Mutations at the interface between a nanobody and a Marchantia glutaredoxin domain

The target is a glutaredoxin domain-containing protein from Marchantia polymorpha, represented by this sequence: MICSKNSENAVVVYSKSWCPYCGRVKSLFRELGVEFLLIELDNLVEEQEVQEALRRLTRQSTVPNIFIGGKHIGGCDDTMDLHRRGQLMPLLTAAGAKISKS

The binder is a nanobody with this starting sequence: QVQLQESGGGLVQAGDSLRLSCAASGRISSDNIMGWFRQAPGKEREFVAASGYNTYYADSVKGRFTISRNNAKNTVYLQMNSLKPEDTAVYYCVAVRLFRGSSSGSVRARFYWGQGTQVTVSS

The site combines the target's N6–A10 segment, the loop and strand at G69–G74, and a largely helical stretch from D78 to G96. Initially, the binder's CDR1 meets target K71, CDR2 lies around S7, and CDR3 spans the strand and helices, while framework residues F37 and F47 lie near target T93. Numbering is sequential along each chain and follows no antibody scheme. All structures and binding effects described here are computed, not measured. Each round mutates the incumbent, the best design so far.

Round 1 tests Y53S+F111A, which is predicted to weaken binding. In the starting design, binder Y53 rests against target S7 and G70, and binder F111 against P90 and L91. Removing both rings plausibly costs packing, but the variant cannot be placed reliably, and neither mutation is kept.

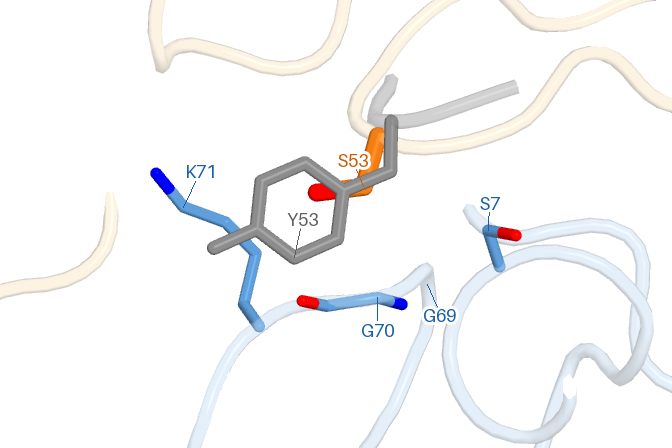
Y53S is overlaid on the earlier pose near target S7, G69, G70 and K71, with the old side chain gray, the new one orange and target residues blue. The close-ups each come from a single predicted structure, whose polar contacts are dashed; only those that persist from model to model count as bonds in the text.

In round 2, Y53N+F111M scores below the incumbent. Asparagine and methionine retain more bulk than the previous replacements, yet neither offers a flat aromatic face. The binding geometry is again uncertain, so the responsible position is unknown.

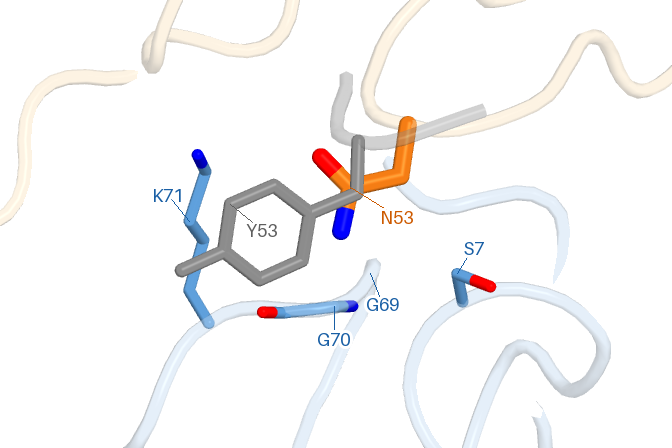
Y53N is shown with target S7, G69, G70 and K71.

Round 3 makes D31N, and predicted affinity is essentially unchanged. The binder loses this residue's salt bridge and packing with target K71 but keeps its backbone hydrogen bond. The charge therefore seems dispensable, although packing gained in CDR3 may compensate. The incumbent retains D31.

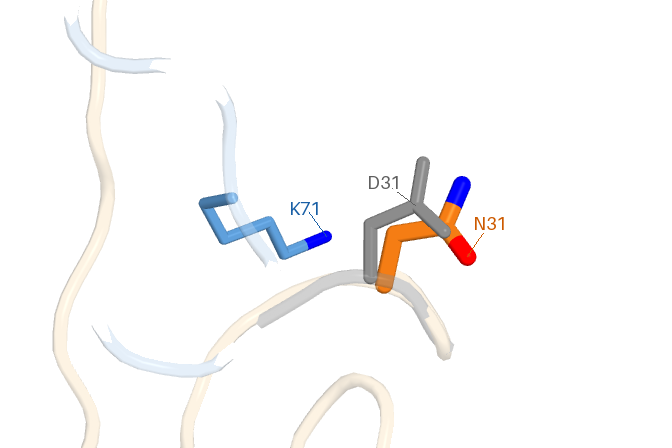
D31N is shown beside target K71.

The round 4 variant, V107A+F111A, is predicted to bind more weakly. Binder V107 originally touches target I73, so both mutations trim side chains that meet hydrophobic surface. Lost packing is a reasonable inference, though no dependable pose supports it.

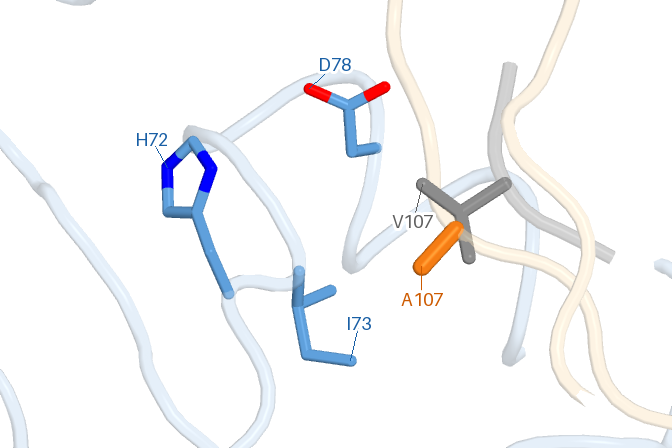
V107A is overlaid on the earlier pose near target H72, I73 and D78.

With V107M in round 5, predicted affinity increases greatly. Where valine reaches only target I73, methionine also contacts D78 and L82, suggesting that its longer, flexible side chain fits better between strand and helix. Binder I33 also gains packing with target K71, and binder A109 with Q87. This variant becomes the incumbent.

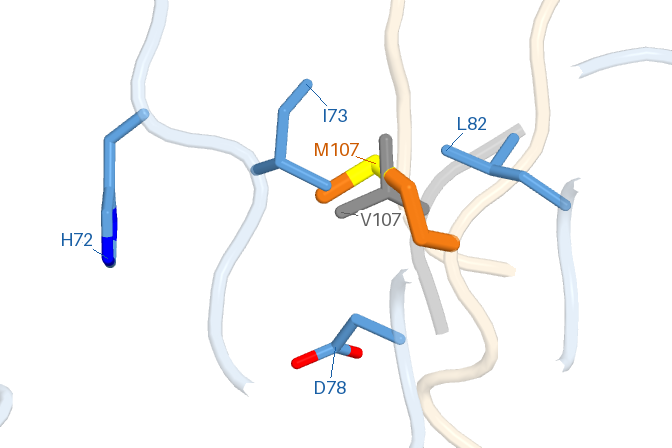
V107M is shown among target H72, I73, D78 and L82.

Round 6 tries R108K+F111L, which scores far below the new incumbent. Binder R108 lies against target R85 despite their like charges, and lysine would preserve that repulsion. Leucine remains hydrophobic but removes the ring over target P90 and L91. Without a trustworthy pose, the new contacts are unknown.

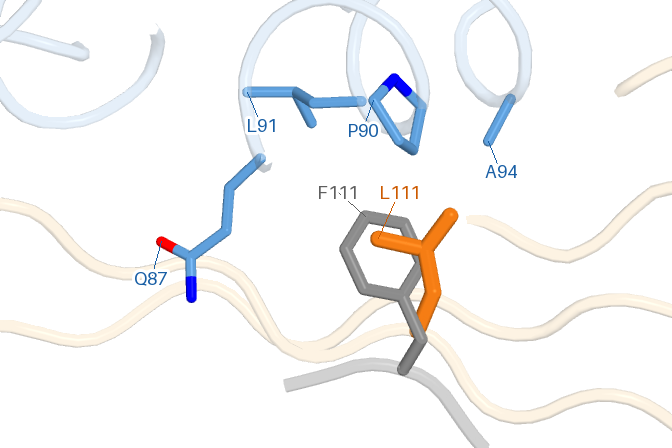
F111L is shown with target Q87, P90, L91 and A94.

In round 7, N54G+S104T is predicted to strengthen binding, and both mutations are carried forward. Binder N54 contacts target S7 and hydrogen-bonds to its backbone, whereas glycine only grazes it. Binder Y56 loses hydrogen bonds to the S7 and N9 backbone, but binder Y53 gains contact with target C3 and N6, and F47 with A95. Glycine may let CDR2 settle differently. Position 104 has no persistent target contact before or after, although an indirect contribution remains possible.

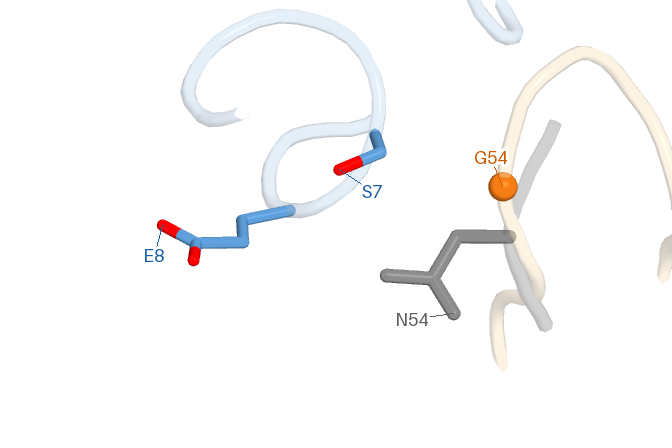
N54G is shown beside target S7 and E8.

Round 8 introduces N32G+R100Y, and predicted affinity decreases sharply. Binder R100 forms a salt bridge with target D78, while the neutral tyrosine only brushes I73 and D78. Position 32 stays at the fringe of target K71. The lost charge pair is the likelier cause, though glycine could also loosen CDR1.

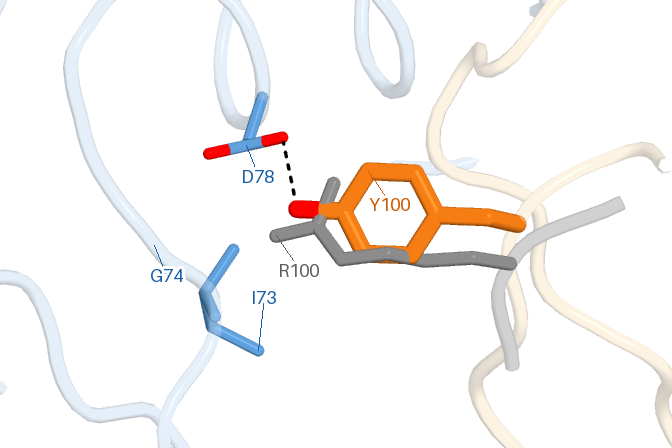
R100Y is shown with target I73, G74 and D78.

The round 9 pair, A50I+G54L, is predicted to weaken binding greatly. Binder A50 already fits against target A95, and G54 lies just within reach of S7. Larger side chains may crowd CDR2, but the variant's placement is too uncertain to tell.

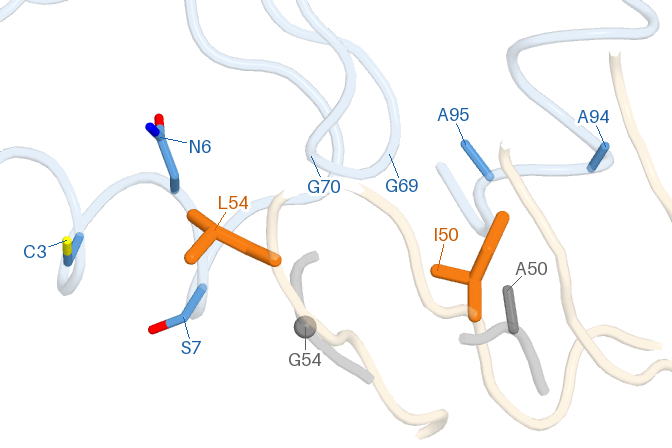
A50I and G54L are shown with target residues including S7, G69 and A95.

In round 10, D31L+L98N scores far below the incumbent and yields no reliable pose. Binder L98 sits against target K71, I73 and L91, a largely nonpolar setting that should suit asparagine poorly. D31L removes the salt bridge to K71, a loss tolerated in round 3. Suspicion thus falls on L98N, although leucine at 31 may carry its own cost.

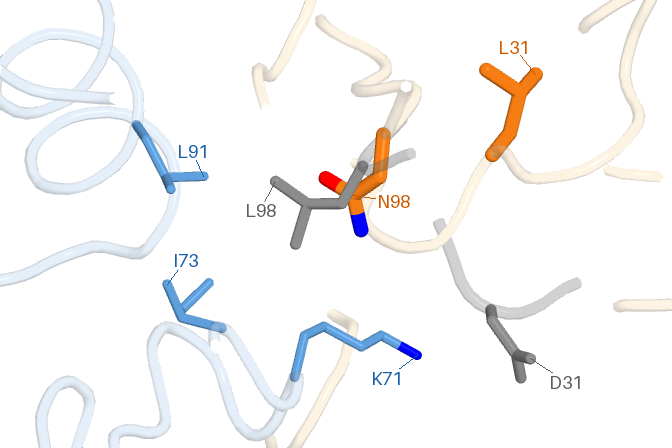
D31L and L98N are overlaid on the earlier pose near target K71, I73 and L91.

Round 11 tests Y53G+Y56F, and the variant is predicted to bind much more tightly, becoming the incumbent. Binder position 53 gives up packing with target C3, N6, S7 and G70 but keeps a backbone-to-backbone hydrogen bond with G69. Binder F56 loses tyrosine's hydrogen bonds to the target backbone at N6 and G70, retains contact with S7, N9, A10 and G69, and adds E8. A less bulky loop and a ring with no hydroxyl to bury may seat better together, but their contributions cannot be separated. Binder M107 meanwhile exchanges its L82 contact for a backbone hydrogen bond to target D78.

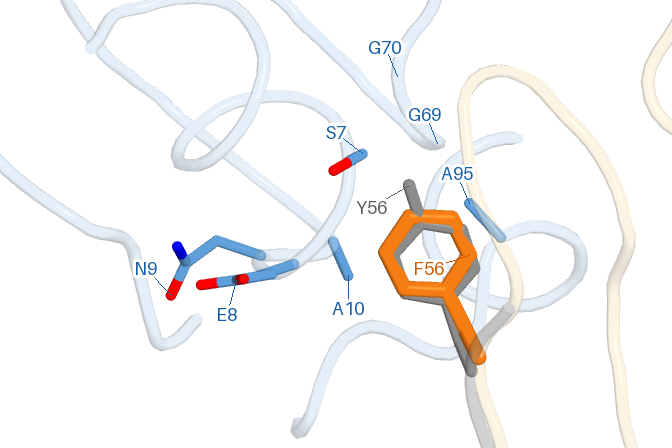
Y56F is shown with target S7–A10, G69, G70 and A95.

With G52R+A109S in round 12, predicted affinity decreases steeply. Binder G52 scarcely meets target G69 and K71, whereas arginine presses a positive charge against that lysine. The hydrogen bonds from binder G53 to G69 and binder S30 to K71 disappear. Serine at 109 keeps the backbone hydrogen bond to target Q87 but loses the packing. Repulsion and crowding at 52 plausibly contribute.

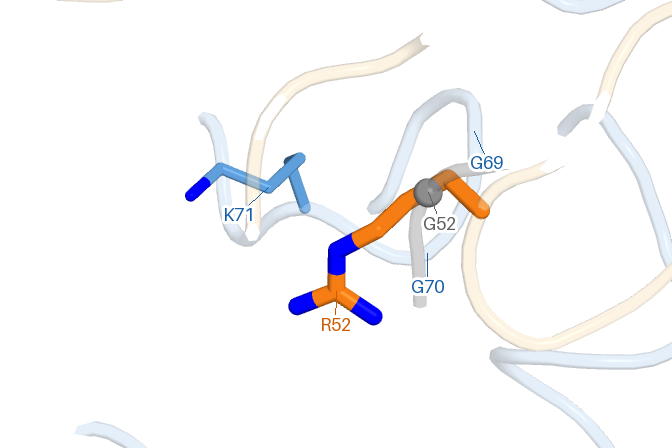
G52R is shown beside target G69, G70 and K71.

Round 13 makes N32K+A50L, which scores far below the incumbent. The direct contacts explain little, since binder position 32 still skims target K71 and position 50 still meets A95. Elsewhere, binder F47 loses target A94 and binder R100 loses a hydrogen bond to the I73 backbone, perhaps because added bulk shifts the nanobody.

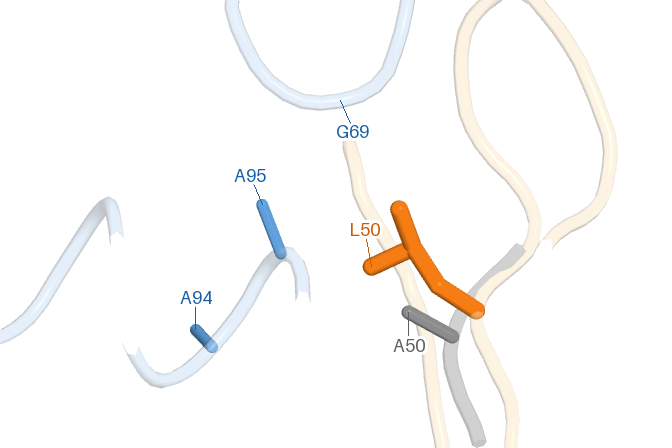
A50L is shown with target G69, A94 and A95.

In round 14, F56Y+M107A is predicted to weaken binding. The restored tyrosine regains hydrogen bonds to the target backbone at N6 and G70 but loses E8. Alanine touches target D78 and L82, no longer reaching I73, and binder S106 loses its hydrogen bond and packing with target D81. Either mutation could account for the decline.

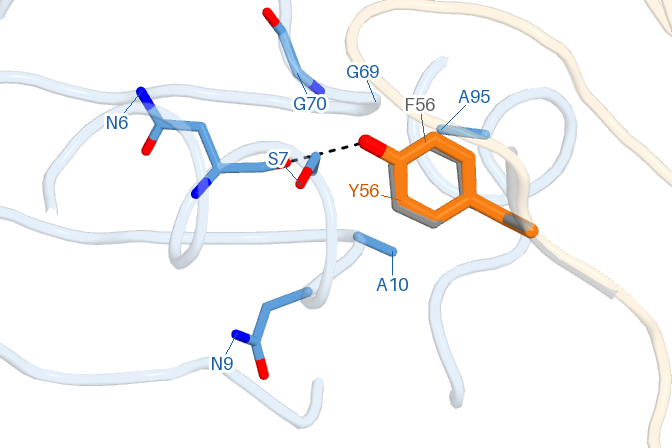
F56Y is shown with target residues including N6, S7, G69 and G70.

Round 15 tests G52E, and the variant is predicted to bind far more weakly. Glutamate turns glycine's marginal contacts into packing with target G69 and K71, and even forms a salt bridge with the lysine. However, binder G53 loses its hydrogen bond to G69, and binder F56 its contact with that residue. Since both charges at 52 accompany loss of the same backbone bond, the position probably needs glycine's small size or conformational freedom.

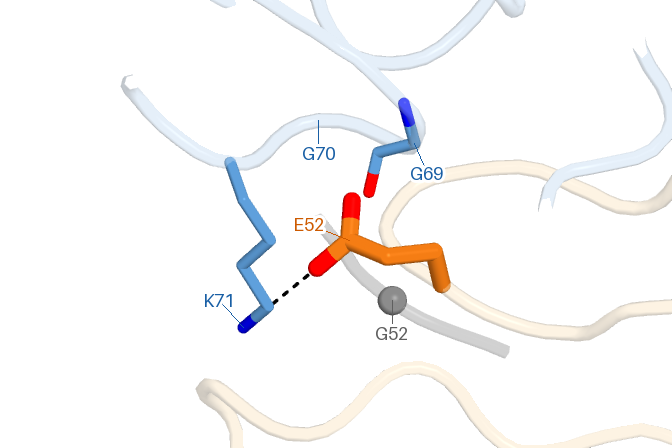
G52E is shown beside target G69, G70 and K71.

In round 16, G54L+S106P scores far below the incumbent. Leucine gains packing with target S7 and E8, but proline, which cannot donate a hydrogen bond, loses serine's bond to target D81 and hardly reaches the surface. Binder F47 also loses target A94 and A95, and binder S30 its bond to K71. Either loop may be distorted.

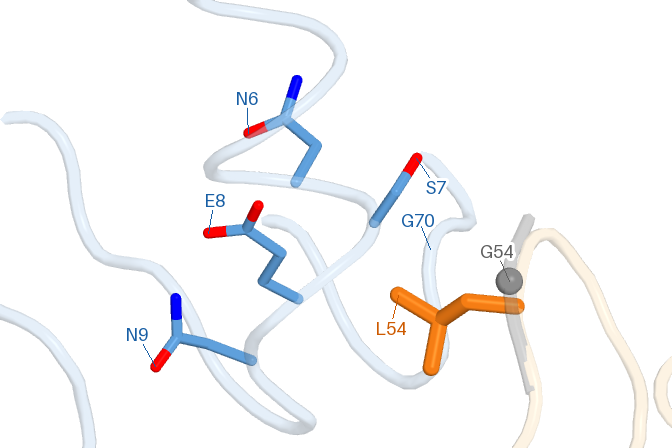
G54L is shown with target N6–N9 and G70.

The best design overall comes from round 11. It carries Y53G+N54G+Y56F+S104T+V107M and is predicted to bind much more tightly than the starting nanobody, with a confidently modelled interface.

Its sequence is: QVQLQESGGGLVQAGDSLRLSCAASGRISSDNIMGWFRQAPGKEREFVAASGGGTFYADSVKGRFTISRNNAKNTVYLQMNSLKPEDTAVYYCVAVRLFRGSSTGSMRARFYWGQGTQVTVSS

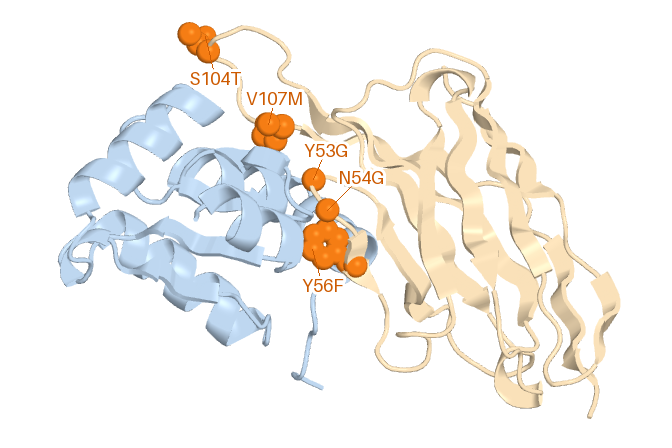
The final complex is shown with the target pale blue, the binder pale orange and side chains that differ from the start as orange spheres.

For this target, the predictions favor hydrophobic CDR3 side chains across the strand and helices. Methionine at binder position 107, against target I73 and D78, has the clearest support because its gain is isolated. Paired mutations suggest keeping binder L98 against I73 and L91, and an aromatic F111 over P90 and L91. With the same caveat, they favor polar partners for the target's acidic helix: a positive R100 for D78 and a hydrogen-bonding S106 for D81.

In CDR2, the predictions favor small residues, with alanine at 50 and glycines at 52–54, alongside F56 against target S7–A10. This arrangement lets the binder backbone bond to target G69 while framework F37 and F47 cover T93–G96. The changes to avoid are bulk at 50, 52 or 54, a polar residue at 98 and loss of the ring at 111, although only position 52 is tested alone. Even a new salt bridge appears to be a poor trade if it disturbs the close fit around target G69.